Student: The binder covers a patch of helix and neighbouring loops on thymidylate kinase from Vibrio. It is a nanobody, numbered sequentially along its chain rather than by an antibody scheme.

Target: MGDAGKLVVICGIDGSGKTTLEESIAKELKERGISVLQTKQPSDSYRKHPYVRSYLDSGSEKISMEALALLSAYDRMEHIETTIVPALANGTWVLCNRYVYSAIAYFSHRGVDKCFVKEINTNVIEPDFAFLTDIPAEKACQRVKARDGDTIKFEEKNVSFMEQVRQTLLDEFPQKFSVLDAQESKEELFRKAMETIENEL

Starting binder: EVQLVESGGRLVRTGGSLRLSCAASGSISGINVVGWFRQAPGKEREVVALIYLGGGSTWHADFVKGRFTISRDNAKNTVYLQMNSLKPEDTAVYYCAAMRARRLKWYWGQGTQVTVSS

Tutor: All the structures and binding outcomes we discuss are computed, not measured. Each candidate is compared with the parent sequence, meaning the best design so far.

Student: In the binder's CDR2, Tyr52 rests against target Glu81 and hydrogen-bonds to its backbone, while Trp59 covers target Thr82 and Pro86. Does Y52R with W59Y reduce affinity?

Tutor: Yes, predicted affinity drops sharply. No reliable pose emerges, so the new contacts are unknown. Replacing one ring with a flexible, charged chain and shrinking the other may cost packing, but their effects can't be separated here.

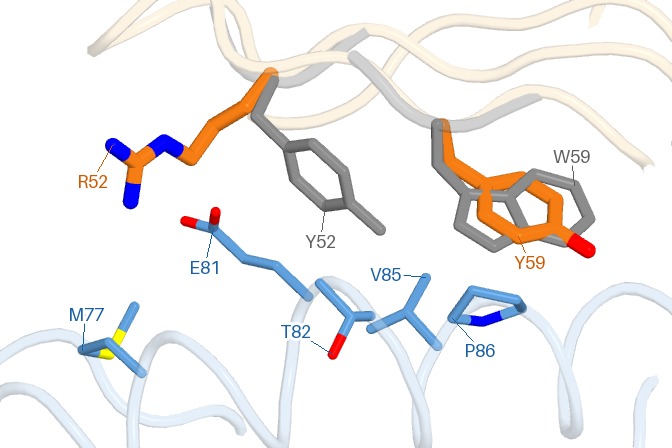
Y52R and W59Y laid onto the parent's pose, with old side chains in gray, new ones in orange, and target residues including Glu81, Thr82 and Pro86 in blue. Each close-up shows one of several predicted models, with close polar atoms joined by dashes; a bond that most other predictions lack is treated as absent in the text.

Student: I'm thinking about W59L alone, replacing the ring over target Thr82 and Pro86. Is it worth it?

Tutor: Probably not; binding is predicted to fall steeply, and the binder can't be placed with confidence. Leucine is hydrophobic too, so this site seems to need tryptophan's broad, flat face.

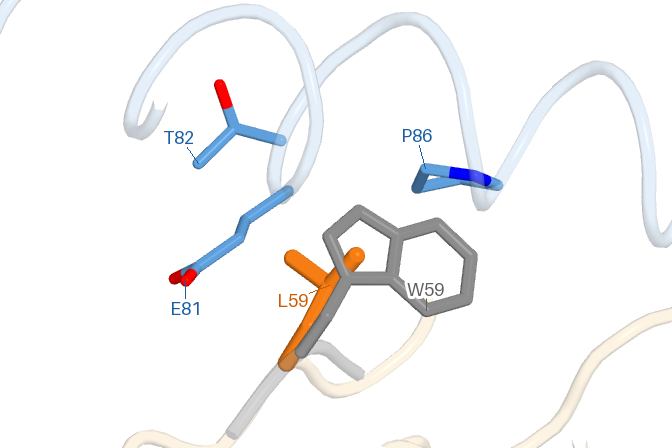
W59L beside target Glu81, Thr82 and Pro86.

Student: Y52M removes the binder's ring next to target Glu81. In which direction does affinity shift?

Tutor: Downward, and by a lot, in the prediction. With no trustworthy pose, I can only infer that flexible methionine is a poor substitute for a rigid ring against this helix.

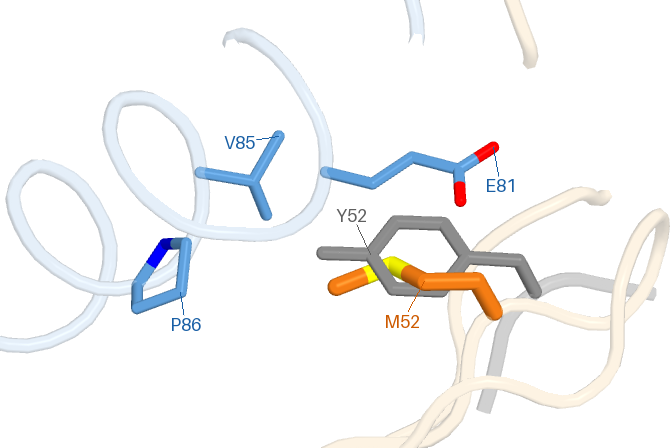
Y52M near target Glu81, Val85 and Pro86.

Student: Categorise W59Y with L104R. Binder Trp59 lies on target Thr82 and Pro86, and Leu104, in CDR3, touches target Leu88, Ile125 and Pro127.

Tutor: Affinity-reducing, as modelled. The tyrosine keeps target Pro86 but misses Thr82. The arginine trades hydrophobic packing for a hydrogen bond to the target's Glu126 backbone and a salt bridge with Asp128. Binder Val47 also leaves target Ala89. The polar gains apparently don't repay the lost packing.

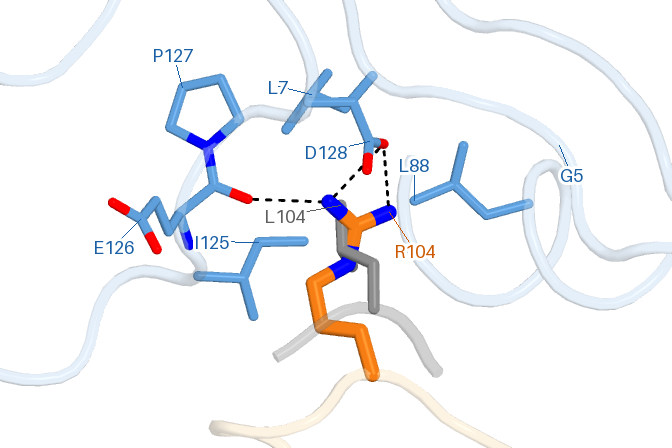
L104R with target Leu88, Ile125, Glu126, Pro127 and Asp128.

Student: Can a candidate with W59S and L104S, changing those same contacts around target Pro86 and Leu88, out-bind the parent sequence?

Tutor: No, it is predicted to fall far short, and its placement is uncertain. Small, polar serines probably leave both patches poorly covered.

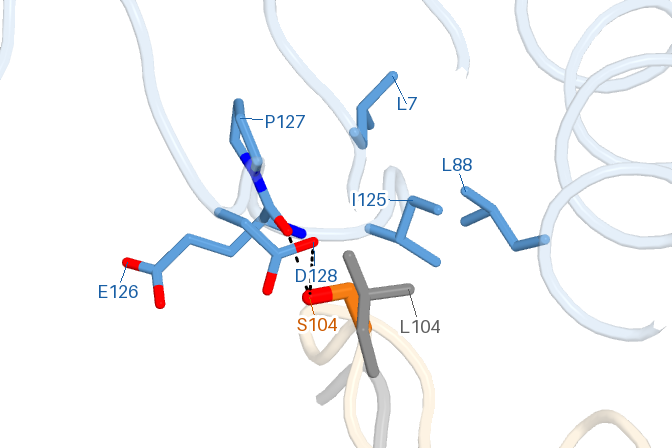
L104S near target Leu88, Ile125 and Pro127.

Student: Binder Trp106, in CDR3, leans on target Ala89. Does W106M reduce affinity?

Tutor: No, predicted affinity increases, and W106M joins the parent sequence. The methionine touches target Ala4, in the N-terminal loop. Meanwhile, binder Val47 loses target Ala89, and binder Leu104 loses target Ile125. A slimmer chain may fit more easily, but the contacts don't explain the gain.

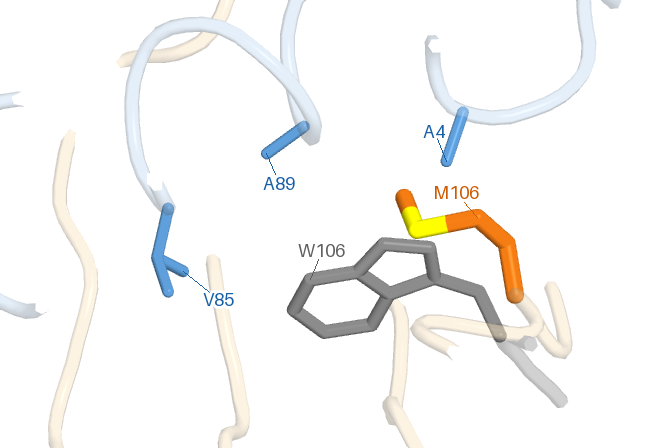
W106M with target Ala4, Val85 and Ala89.

Student: Binder Arg102 now makes a backbone-to-backbone hydrogen bond with target Glu126, and Met106 meets target Ala4. Is R102K with M106R worthwhile?

Tutor: Probably not; a large loss of binding is predicted. The lysine keeps the backbone bond. The new arginine hydrogen-bonds to the backbones of target Gly2 and Ala89 and lies against Asp3 and Ala4. Those contacts don't account for the loss, though pulling a charged group out of water could be costly.

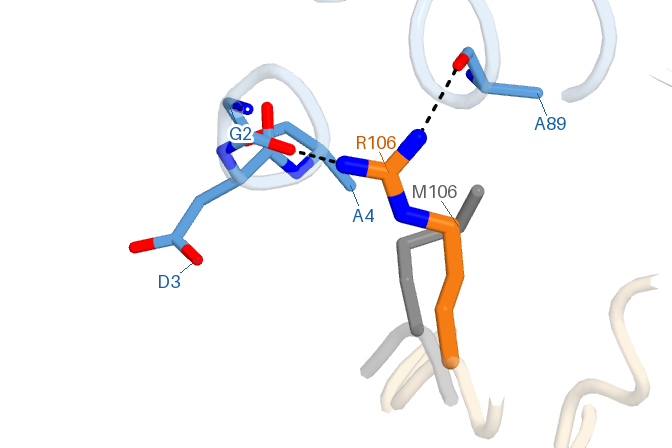
M106R among target Gly2, Asp3, Ala4 and Ala89.

Student: Predict the direction for M99Y with M106V. In the binder's CDR3, Met99 only grazes target Ala89, while Met106 sits on target Ala4.

Tutor: Downward; affinity is expected to drop heavily, and no convincing complex forms. Tyrosine might crowd the interface, or valine might be too short to replace methionine.

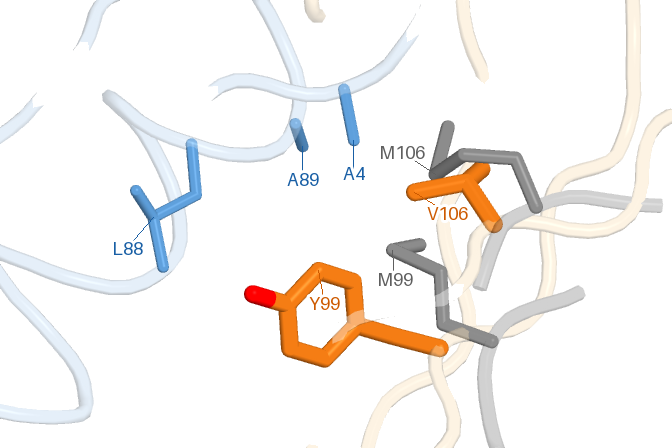
M99Y and M106V near target Ala4, Leu88 and Ala89.

Student: How would you categorise W59Y with L104I? Binder Trp59 covers target Thr82 and Pro86, and Leu104 now rests on target Leu88.

Tutor: Affinity-reducing, by prediction. Isoleucine keeps target Leu88 and adds Ala4, but tyrosine again misses Thr82. That makes the smaller ring a plausible cause, although W59Y hasn't appeared alone.

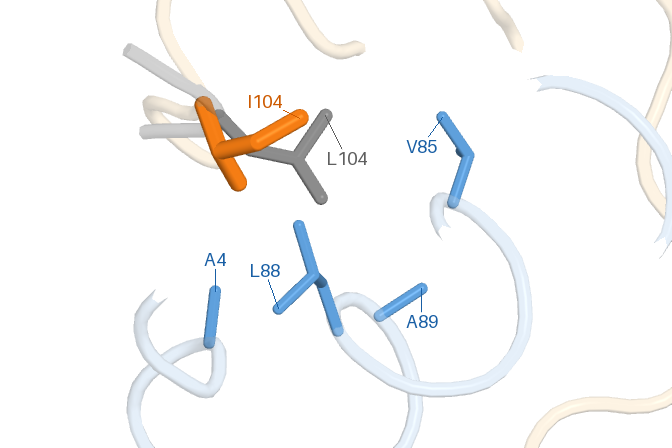
L104I with target Ala4, Val85, Leu88 and Ala89.

Student: Binder Leu50, in CDR2, nestles against target Val85 and Pro86, while Arg103, in CDR3, has no lasting contact. Can L50G with R103Q out-bind the parent sequence?

Tutor: No, its computed binding is far weaker, with no dependable pose. Glycine presumably leaves a gap over the helix, though the glutamine could contribute too.

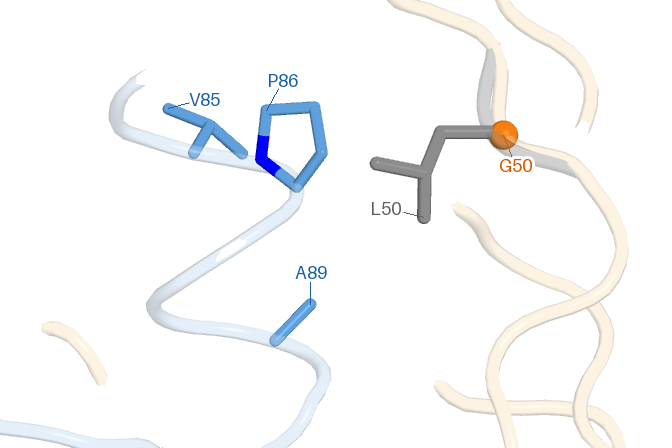
L50G laid onto the parent's pose, beside target Val85, Pro86 and Ala89.

Student: Does L50T with M106D reduce affinity? These mutations change the binder's contacts with target Val85 and Pro86, and with Ala4.

Tutor: Yes, predicted affinity decreases greatly, and the binding geometry is unresolved. Both put polar groups against nonpolar side chains, likely a poor match, particularly for charged aspartate.

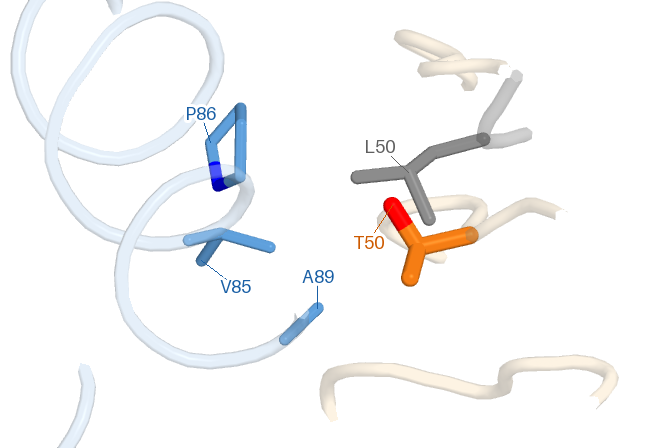
L50T near target Val85, Pro86 and Ala89.

Student: Binder Tyr52 touches target Glu81 and Val85 and still bonds to the Glu81 backbone. Ala101, in CDR3, makes no consistent contact. Is Y52F with A101Y worth it?

Tutor: Probably, yes. A gain in binding is predicted, and both mutations carry forward. The phenylalanine keeps the packing without the hydrogen bond. The new tyrosine lies against target Ile80, Val85, Asn123, Val124 and Ile125, and its backbone bonds to that of Glu126.

The pose shifts as well. Binder Asn32 gains a hydrogen bond to target Asn123, and binder Val33 and Val47 reach target Val85 and Ala89, respectively. Binder Val47 loses its backbone bond to target Asn90, and binder Leu104 leaves target Leu88. A ring bridging helix and loop plausibly drives the gain, but neither mutation is isolated.

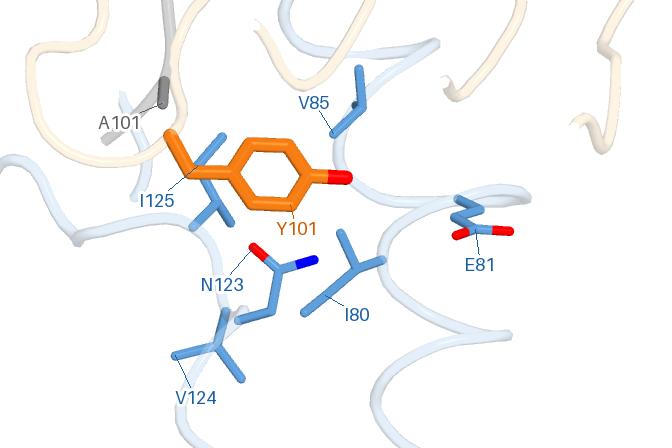
A101Y with target Ile80, Val85, Asn123, Val124 and Ile125.

Student: Binder Leu50 now spans target Val85, Pro86 and Ala89. Which way does L50V shift affinity?

Tutor: Downward; the predicted drop is large. Valine only brushes target Val85, and binder Asn32, Val33 and Val47 lose their new contacts. Binder Leu104 regains target Leu88, while binder Arg103 forms a salt bridge with target Glu126 but nears the like-charged Lys176. Valine is just one carbon smaller, so leucine's reach seems to help seat the whole binder.

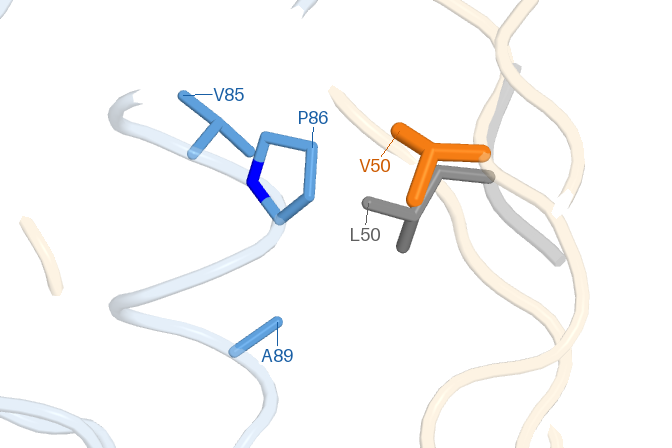
L50V beside target Val85, Pro86 and Ala89.

Student: Categorise N32I with Y101F. Binder Asn32, in CDR1, bonds to target Asn123, and Tyr101 bridges the target's helix and loop.

Tutor: Strongly affinity-reducing, as computed. The pose moves, the isoleucine merely skims target Ile125, and the phenylalanine holds no stable contact. Binder Val47 trades target Ala89 for its backbone bond to Asn90, while binder Tyr95 and Met99 pick up target Met1 and Ala89, respectively. The lost amide, the lost hydroxyl or both may help position the binder against the loop.

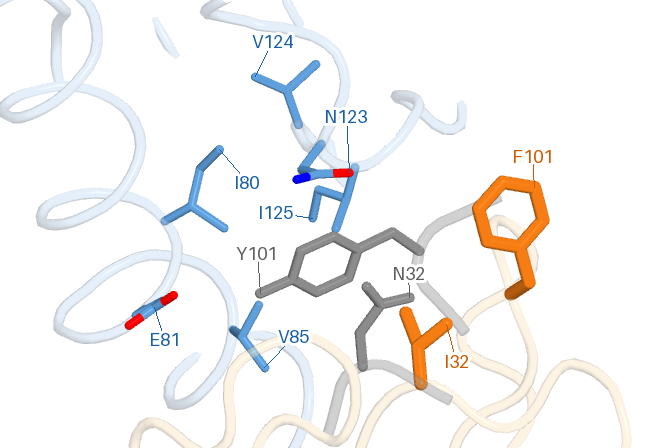
Y101F and N32I near target Ile80, Val85, Asn123 and Ile125.

Student: Binder Ser57, in CDR2, hydrogen-bonds to target Glu81, and Leu104 now touches target Ile125. Can S57N with L104P out-bind the parent sequence?

Tutor: Yes, it is predicted to, and both mutations are kept. The asparagine preserves the bond to target Glu81, the proline lies against target Ile125 and Glu126, and binder Arg103 gains a backbone hydrogen bond to Glu126. Proline may stiffen CDR3 in a useful shape, though the asparagine could share the credit.

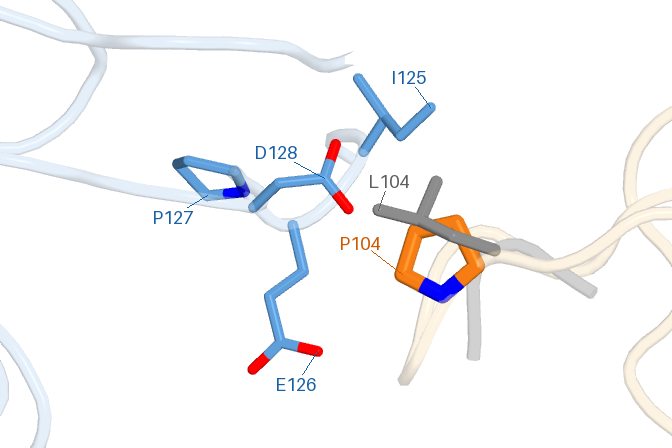
L104P with target Ile125, Glu126, Pro127 and Asp128.

Student: Which candidate is best overall?

Tutor: That one, carrying Y52F, S57N, A101Y, L104P and W106M. Its predicted binding is far better than the starting binder's, and its interface is modelled with confidence.

Final binder: EVQLVESGGRLVRTGGSLRLSCAASGSISGINVVGWFRQAPGKEREVVALIFLGGGNTWHADFVKGRFTISRDNAKNTVYLQMNSLKPEDTAVYYCAAMRYRRPKMYWGQGTQVTVSS

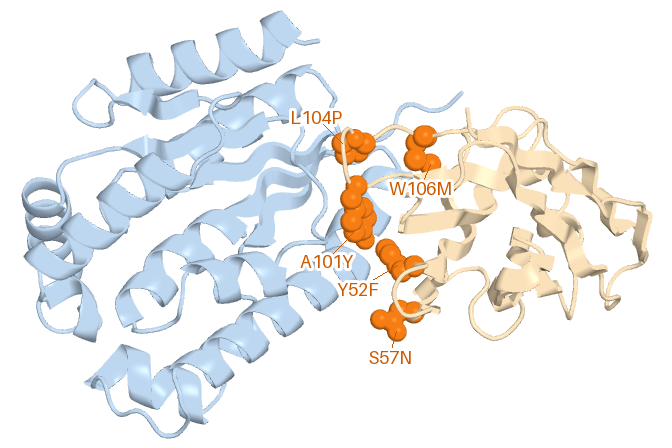
The whole final complex, with the target in pale blue, the binder in pale orange and side chains that differ from the start as orange spheres.

Student: So what does this target want from a binder?

Tutor: The predictions favor hydrophobic cover for the target helix around Val85, Pro86 and Ala89. On the binder, that means leucine at 50, an aromatic ring at 52 and tryptophan at 59, supported by Val33 and framework Phe37 and Val47. A small polar residue at 57 supplies a hydrogen bond to target Glu81.

Along the target loop from Asn123 to Glu126, they favor binder Tyr101 with Asn32, Pro104 and backbone hydrogen bonds from CDR3, although that evidence comes from paired mutations. Methionine is preferred at binder position 106, despite having no steady contact in the final complex.

They disfavor shortening binder Leu50, shrinking Trp59, losing the ring at 52, or removing the polar groups at 32 and 101 together. Candidates with a charge at 104 or 106 are also predicted to bind more weakly, even when they add hydrogen bonds.